# Side-chain edits at the interface between a nanobody and Pai1

The target was the putative protease synthase and sporulation negative regulator Pai1 from Brockia lithotrophica: MVAGSTEARRTEPRSGGSYLLVLESLTPERQRALRDLLAQVYARAYAALPEYAYTEEKAIHRYLTWLARRTTRGGFFVAFSSLGPVGFLAADPAWRDEETGETNGEIHEFVVDPAYQGGGVGRSLFSAGLAYLRDAGHAKVGLWVGVHNDRAKAFYAKNGFVPGAVRGKWLRMYRWEPEAVYPDTHLVEVPARGKV

The starting binder was a nanobody (VHH): QVQLVESGGGLVQAGGSLKVSCAASGRFSSTYEMAWFRQAPGKEREFVSGIEWDGTAYYADSVKGRFTISRDNTKNTVSLQMDSLKPEDTAVYYCAAEQYPGLFSGVGPPISYWGQGTQVTVSS

Structure prediction before any mutation:
């Protein structure tokens, strides 16, 4: 139990007054080594939306094992602070999309510790994941988001994802890379479509 | 597409045994999780047992210790050995397959593939 401010003062080394974020693509072995810490980040990220997450520790660990198997070619990205993992993203470069029958890039999971939201951790992870999927040859990226997860939906819309089908409590969203965009690129007219 | 076909259903006396099987074909992958569900008349479909690609098995409490799930990834089949059968086990048994983990948890997107079912009847 933290006895108010006294215990908070004695527990944490300062990060030097600057926000340091290290992004790392994990091997399956390193992901397993960090599994307990990653499970804690997952659980904290979904604490306000438990209907969209595994809540039993055993189930979370099995889910993280499955994510590692879908991301063996470097698609499991983790953001670290000086205190440990603060977010992760699982990018799958060879997902067979049952909604379309095609293979695309897939973001299976994307979480940021609530204490680190709004500080650029999410943008850094997401940019790394999209770059990875583009470099793996995917112009099209898909994901599933909870239909009532308004914060995540807003984030994805700002990153060019558009809604697709709804399946139960889940919304399908897709994004296409603006490949070979013509000279009249949307850069000139983006302000109106970039506002969500 | 993935097709799932159940077989092995039938009539059996209480205390008896029965084995149901499910063959997967089409664009099926051995990385899919496979499961058995059942639906008795007038009831909702319920989870019975599931098995991950690596053979890790799960069971509903009502069947634990009596049913055994197994899979053969070379034949793309999943089987459910049902022992010590009771009249309340009477149902249509459905095979299911899904790319996402945790079929029975209800967390992921809806199950993508279902078989047409096989009837199991346990007489008193």
């Amino acid at each position: 139990m933290v006895a108010g401010s006294t215990e908070a003062r004695r527990t944490e080394p300062r990060s030097g007054g600057s926000y340091l974020l290290v992004l790392e693509s994990l091997t399956p072995e390193r992901q397993r080594a960090l599994r307990d810490l990653l499970a804690q980040v997952y659980a904290r990220a979904y604490a306000a939306l438990p209907e969209y997450a595994y809540t039993e520790e055993k189930a979370i660990h099995r889910y993280l094992t499955w994510l590692a198997r879908r991301t063996t070619r470097g698609g499991f990205f983790v953001a670290f602070s000086s205190l440990g993992p603060v977010g992760f993203l699982a990018a799958d470069p060879a997902w067979r999309d049952e909604e379309t029958g095609e293979t695309n890039g897939e973001i299976h999971e994307f979480v940021v510790d609530p204490a680190y939201q709004g500080g650029g951790v999410g943008r850094s992870l997401f940019s790394a994941g999209l770059a990875y999927l583009r470099d793996a040859g995917h112009a099209k990226v898909g994901l599933w988001v909870g239909v009532h997860n308004d914060r995540a939906k807003a984030f994805y819309a700002k990153n060019g994802f558009v809604p697709g089908a709804v399946r139960g409590k889940w919304l399908r969203m897709y994004r296409w890379e603006p490949e070979a965009v013509y000279p009249d690129t949307h850069l000139v007219e983006v302000p109106a479509r970039g506002k969500v | 597409q993935v097709q799932l076909v159940e077989s092995g259903g039938g009539l059996v006396q209480a205390g008896g045994s029965l084995k149901v099987s499910c063959a997967a074909s089409g664009r099926f992958s051995s990385t899919y999780e496979m499961a058995w569900f059942r639906q008795a008349p007038g009831k909702e479909r319920e989870f019975v047992s599931g098995i991950e690609w690596d053979g890790t098995a799960y069971y509903a409490d009502s069947v634990k210790g009596r049913f055994t799930i197994s899979r053969d990834n070379t034949k793309n089949t999943v089987s459910l050995q049902m022992d010590s059968l009771k009249p309340e086990d009477t149902a249509v048994y459905y095979c299911a397959a899904e790319q996402y983990p945790g079929l029975f948890s209800g967390v992921g997107p809806p199950i993508s593939y279902w078989g047409q079912g096989t009837q199991v009847t346990v007489s008193s």

The site combined a target helix carrying Arg62, Trp66 and Arg69, strands bearing Trp95, Trp144 and Trp170, and loops containing Tyr54 and Glu98. The binder's CDR2 lay against the helix, CDR1 approached target Arg96 and Glu98, and CDR3 spanned the aromatic residues. Numbering is sequential along each chain rather than following an antibody scheme.

All structures and effects on binding described here were computed, not measured in a laboratory. Each round edited the binder and was compared with the best design so far, called the working design.

(1) The CDR3 edit p.Ser112Pro was predicted to weaken binding. Serine had only grazed target Glu98, and proline made no steady contact, while binder Thr56 lost its hydrogen bond and packing with target Arg62. Proline restricts the backbone and may have disturbed the loop. The starting sequence remained the working design.

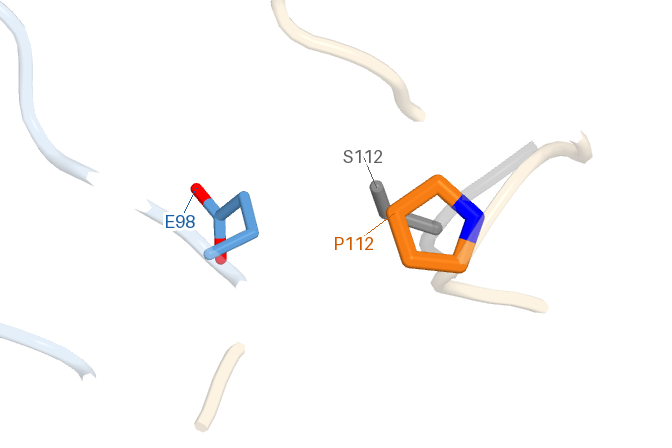
The edit p.Ser112Pro beside target Glu98, with the old side chain gray, the new one orange and target residues blue. Here and below, any dashes link polar atoms that lie close in one sampled model; the text goes by what most predictions agree on, which may be fewer bonds.

(2) With p.Pro101Val in CDR3, binding was predicted to weaken greatly, and the edit was discarded. Valine preserved the backbone hydrogen bond to target Tyr54 and the packing against target Tyr63 and Trp66, although binder Thr56 again left target Arg62. The local contacts did not explain so large a penalty; proline's rigidity may have helped shape the loop.

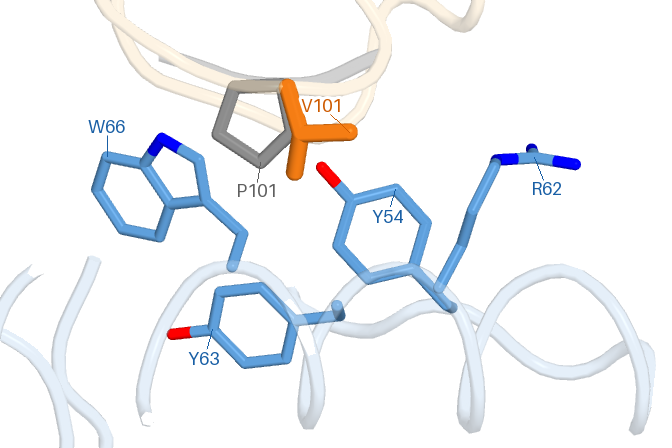
The edit p.Pro101Val with target Tyr54, Arg62, Tyr63 and Trp66.

(3) The combination of p.Trp53Phe in CDR2 with p.Pro101Ile, p.Gly102Asp and p.Gly106Asn in CDR3 was predicted to weaken binding severely. Binder Trp53 had rested on target Arg69, and binder Gly106 had formed a backbone hydrogen bond with target Lys169. The variant could not be placed reliably on the target, so no single edit could be blamed, and none was kept.

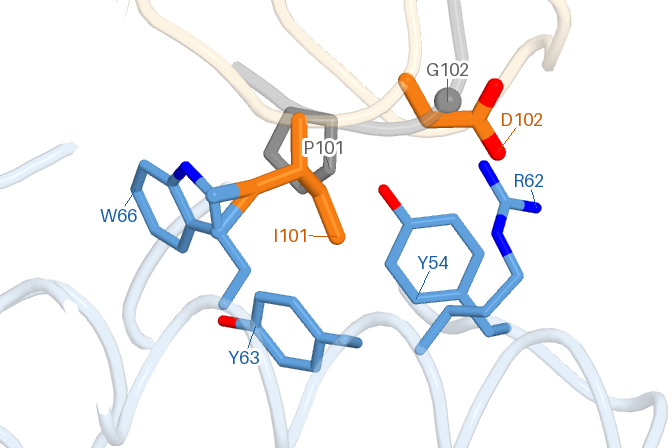
The edits p.Pro101Ile and p.Gly102Asp with target Tyr54, Arg62, Tyr63 and Trp66.

(4) Pairing p.Pro109Asp with p.Ser112Pro in CDR3 was predicted to weaken binding sharply. Binder Pro109 had lain against target Trp144 and Trp170, but the new complex was too uncertain for its contacts to be read. Moving a proline along the loop while adding a charge may have changed its shape. Both edits were dropped.

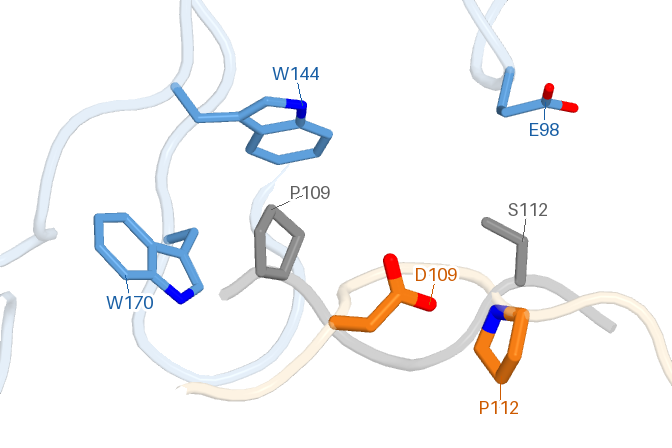
The edits p.Pro109Asp and p.Ser112Pro with target Glu98, Trp144 and Trp170.

(5) Together, p.Thr31Asp in CDR1 and p.Ser112His in CDR3 were predicted to strengthen binding. Threonine had only brushed target Arg70, whereas aspartate formed a salt bridge with target Arg69, complementing the basic helix. Histidine reached further than serine, packing against target Glu98 and Arg167 and hydrogen-bonding to target Glu99. Either edit could have contributed, and both entered the working design.

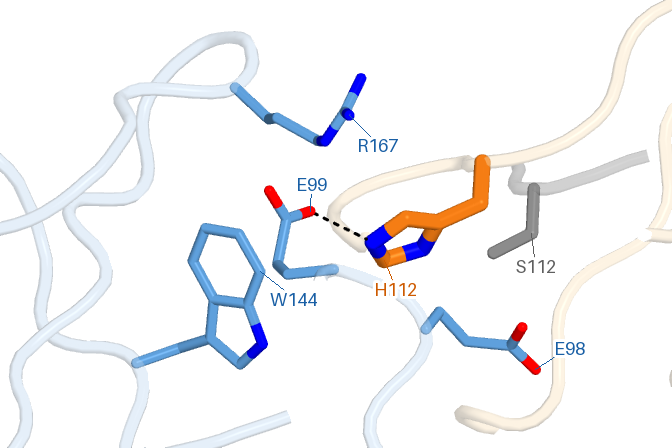
The edit p.Ser112His with target Glu98, Glu99, Trp144 and Arg167.

(6) The CDR2 edit p.Thr56Leu was predicted to strengthen binding and was retained. Both residues packed against target Arg62, and a few contacts elsewhere disappeared, including a hydrogen bond from binder Tyr58 to that arginine. The contacts thus offered no clear explanation, although leucine may have covered the nonpolar stem of the arginine better.

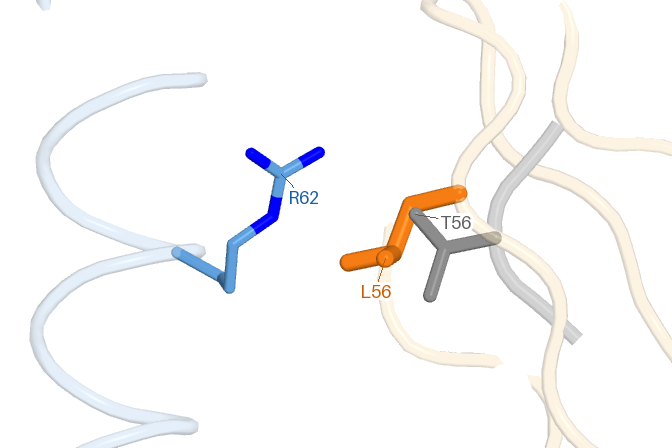
The edit p.Thr56Leu beside target Arg62.

(7) Combining p.Leu56Phe in CDR2 with p.Gly106Leu, p.Val107Phe and p.Pro110Leu in CDR3 was predicted to strengthen binding. Phe56 stayed on target Arg62. Where glycine had offered only a backbone hydrogen bond to target Lys169, Leu106 packed against target Tyr52, Ala53, Tyr54 and Trp170 and bonded through its backbone to the last. Position 107 gave up its own bond to that tryptophan, but its new ring lay against target Tyr54, Tyr63 and Trp170. Leu110 kept proline's contact with target Arg167 and reached target Trp144 and Trp170. Fuller burial of this aromatic surface probably outweighed the contacts lost by neighbouring binder residues. All four edits were carried forward, their individual contributions unresolved.

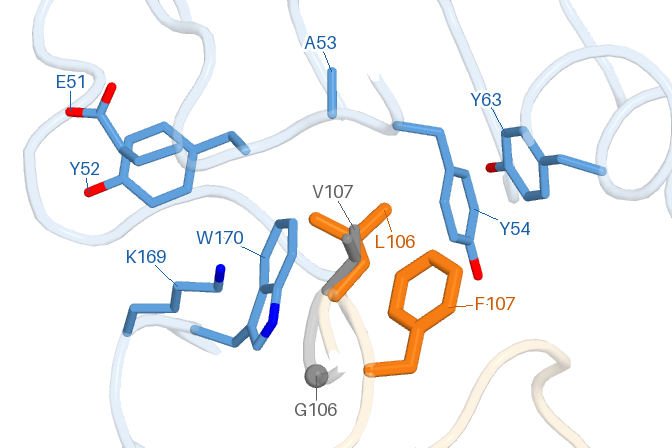
The edits p.Val107Phe and p.Gly106Leu with target Tyr52, Ala53, Tyr54, Tyr63 and Trp170.

(8) Binding was predicted to weaken with p.Tyr32Asp in CDR1 and p.Pro109Asp in CDR3. Asp32 exchanged tyrosine's hydrogen bond and packing with target Glu98 for a salt bridge to target Arg96, while binder Asp31 lost one to target Arg70. Asp109 left target Trp170, touching target Gly168 and hydrogen-bonding to the backbone of target Lys169. The new polar contacts apparently fell short of compensating, and the pair was set aside.

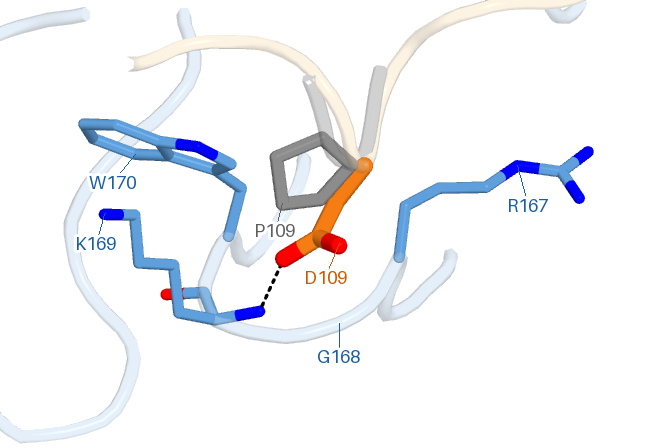
The edit p.Pro109Asp with target Arg167, Gly168, Lys169 and Trp170.

(9) The edits p.Phe56Asp and p.Leu106Tyr were predicted to weaken binding markedly and were rejected. Despite its complementary charge, aspartate made no lasting contact with target Arg62. Tyrosine retained only target Tyr54 among leucine's four partners, and binder Phe107 lost target Tyr63. Nonpolar packing had diminished at two places, and either could have been responsible.

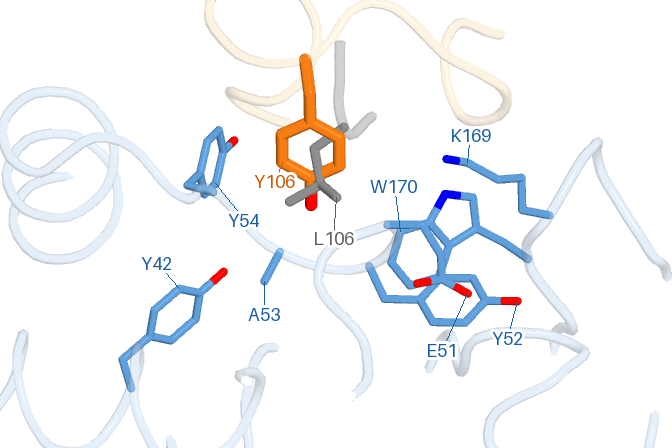
The edit p.Leu106Tyr with target Tyr52, Ala53, Tyr54 and Trp170.

(10) In CDR3, p.Leu103Val with p.Pro109Asp was predicted to leave binding about the same. Neither residue at position 103 touched the target steadily, which probably explained the tolerance there. Asp109 again traded target Trp170 for Gly168 and the Lys169 backbone. The working design was unchanged.

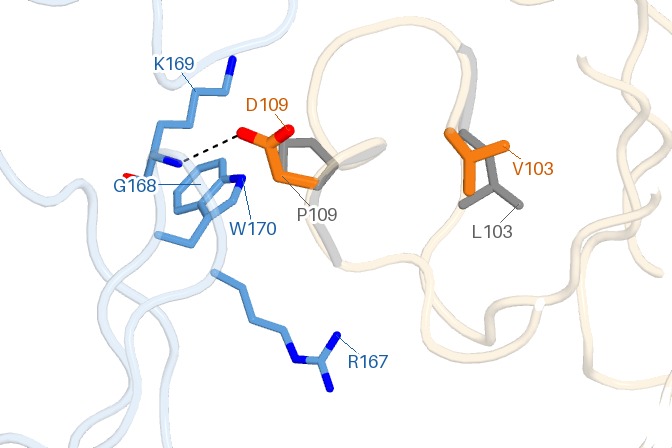
The edits p.Pro109Asp and p.Leu103Val with target Arg167, Gly168, Lys169 and Trp170.

(11) On its own, p.Pro109Asp was predicted to make little difference to binding and was not adopted. The hydrogen bond to the backbone of target Lys169 seemingly balanced the lost packing on target Trp170. This pointed to the edit at position 32 as the source of the penalty in round 8.

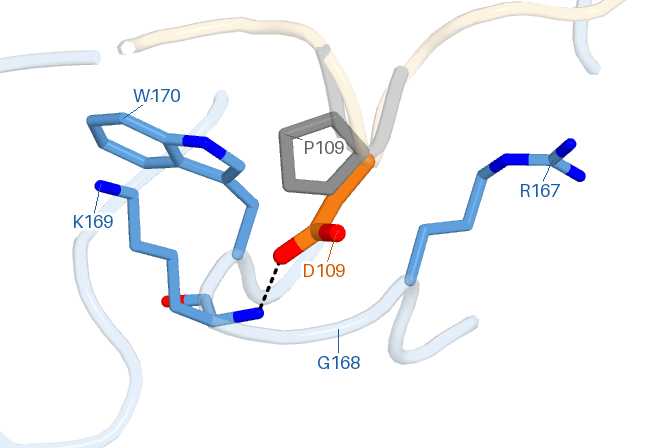
The single edit p.Pro109Asp with target Arg167, Gly168, Lys169 and Trp170.

(12) Alone, p.Tyr32Asp was predicted to weaken binding drastically, and tyrosine was kept. No dependable arrangement of the complex emerged. The edit removed a ring that had packed against and hydrogen-bonded to target Glu98, and probably brought a negative charge near that acid. Why the penalty exceeded that of round 8 was unclear.

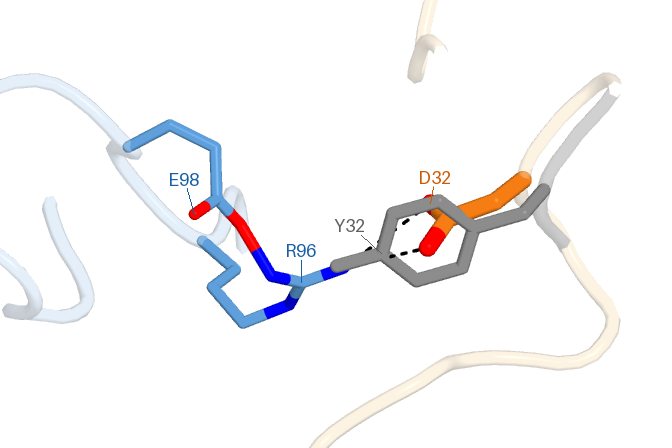
The edit p.Tyr32Asp with target Arg96 and Glu98.

(13) The CDR3 edits p.Glu98Arg and p.Pro109Gly were predicted to weaken binding substantially. Binder Glu98 had sat near the like-charged target Glu98, yet arginine found no steady partner. Glycine lost target Trp170 and only skimmed target Arg167 and Gly168, while binder Gln99 lost hydrogen bonds to target Trp66 and Glu98. Either edit might have unsettled the loop, and neither was retained.

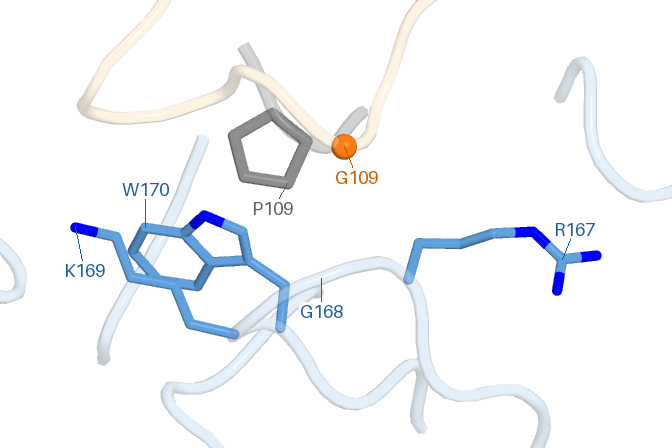
The edit p.Pro109Gly with target Arg167, Gly168, Lys169 and Trp170.

(14) Introducing p.Arg27Trp in CDR1 and p.Leu106Trp in CDR3 was predicted to weaken binding greatly. Despite their shared charge, binder Arg27 had packed against and hydrogen-bonded to target Arg96, and had also bonded to the backbone of target Gly101; tryptophan kept only a glancing contact with the arginine. Trp106 lost all of leucine's contacts, suggesting, with round 9, that large rings fitted poorly there, although neither was tested alone. Both edits were abandoned.

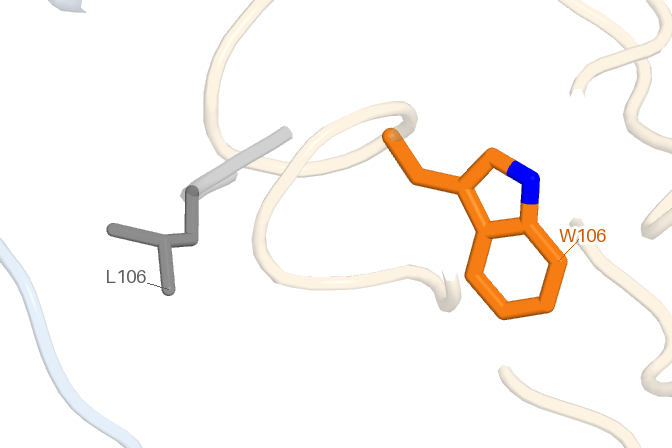
The edit p.Leu106Trp, with the old binder laid onto the new pose and no target residue near enough to be drawn.

(15) The CDR3 set p.Tyr100Phe, p.Pro101Lys, p.Pro109Thr and p.Leu110Thr was predicted to weaken binding severely. The binder shifted on the target. Phe100 kept target Trp66 but lost target Trp95 and Trp144, including tyrosine's hydrogen bond to the latter. Lys101 moved from target Tyr54 and Trp66 to Trp144. Thr109 still touched target Trp170, whereas Thr110 lost both of leucine's tryptophan partners and bonded to the backbone of target Gly168. Reduced aromatic packing was a plausible shared cause, and the set was discarded.

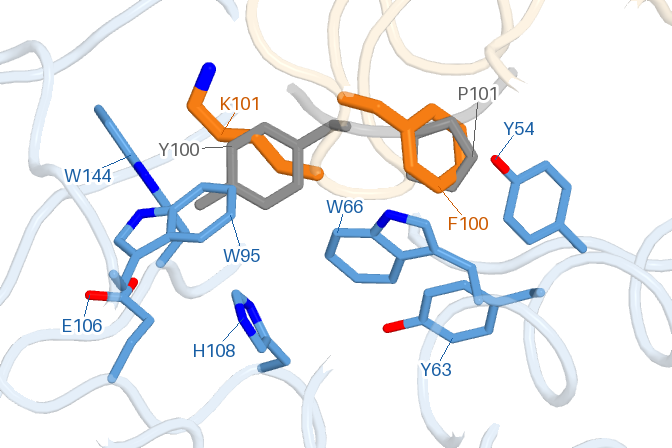
The edits p.Tyr100Phe and p.Pro101Lys with target Tyr54, Tyr63, Trp66, Trp95 and Trp144.

(16) With p.Tyr100Val and p.Tyr113Arg in CDR3, binding was predicted to weaken greatly, and the working design stood. Valine touched target Met1 and Trp95 but lost target Trp66 and Trp144, probably being too short to bridge them. Arg113 replaced tyrosine's hydrogen bond to target Glu98 with a salt bridge, but binder Gln99 lost its hydrogen bonds to target Trp66 and Glu98.

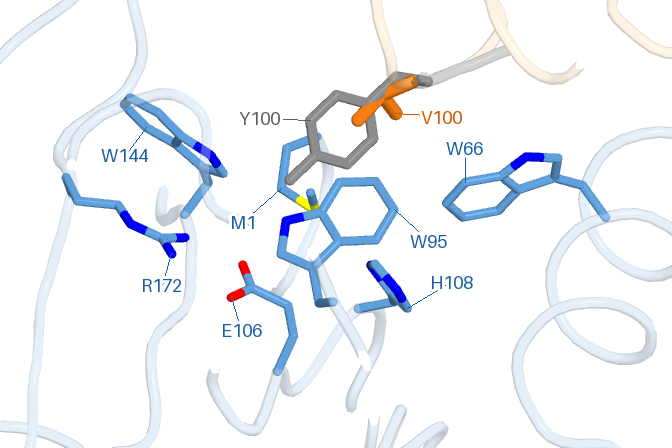
The edit p.Tyr100Val with target Met1, Trp66, Trp95 and Trp144.

The best design overall came from round 7. It carried p.Thr31Asp, p.Thr56Phe, p.Gly106Leu, p.Val107Phe, p.Pro110Leu and p.Ser112His, had a confidently modelled interface, and was predicted to bind far more strongly than the starting nanobody.

Its sequence was: QVQLVESGGGLVQAGGSLKVSCAASGRFSSDYEMAWFRQAPGKEREFVSGIEWDGFAYYADSVKGRFTISRDNTKNTVSLQMDSLKPEDTAVYYCAAEQYPGLFSLFGPLIHYWGQGTQVTVSS

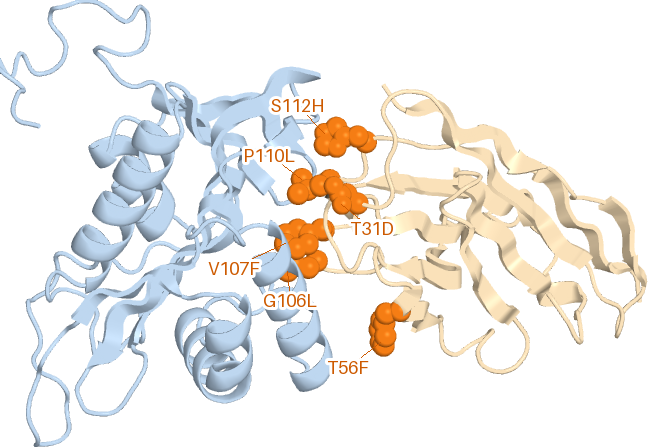
The final complex, with the target pale blue, the binder pale orange and side chains differing from the start as orange spheres.

The predictions favored a CDR3 that covered the target's aromatic surface, with binder Tyr100 bridging target Trp66, Trp95 and Trp144, proline at 101, and the nonpolar Leu106, Phe107 and Leu110 gathered around target Trp170. Along the basic helix, they favored aspartate at binder position 31 and leucine or phenylalanine at 56. Near target Arg96 and Glu98, they favored binder Arg27, Gln99, Tyr32, His112 and Tyr113, which combined packing with hydrogen bonds. Position 109 tolerated aspartate in the final design, and 103 tolerated valine alongside it. The clearest edits to avoid were valine at 101, proline at 112 and aspartate at 32; large rings at 106 and replacements of Tyr100 were disfavored too, though tested only in combination. Charge matching alone was a poor guide, since variants that gave up close packing for a complementary charge were repeatedly predicted to bind more weakly.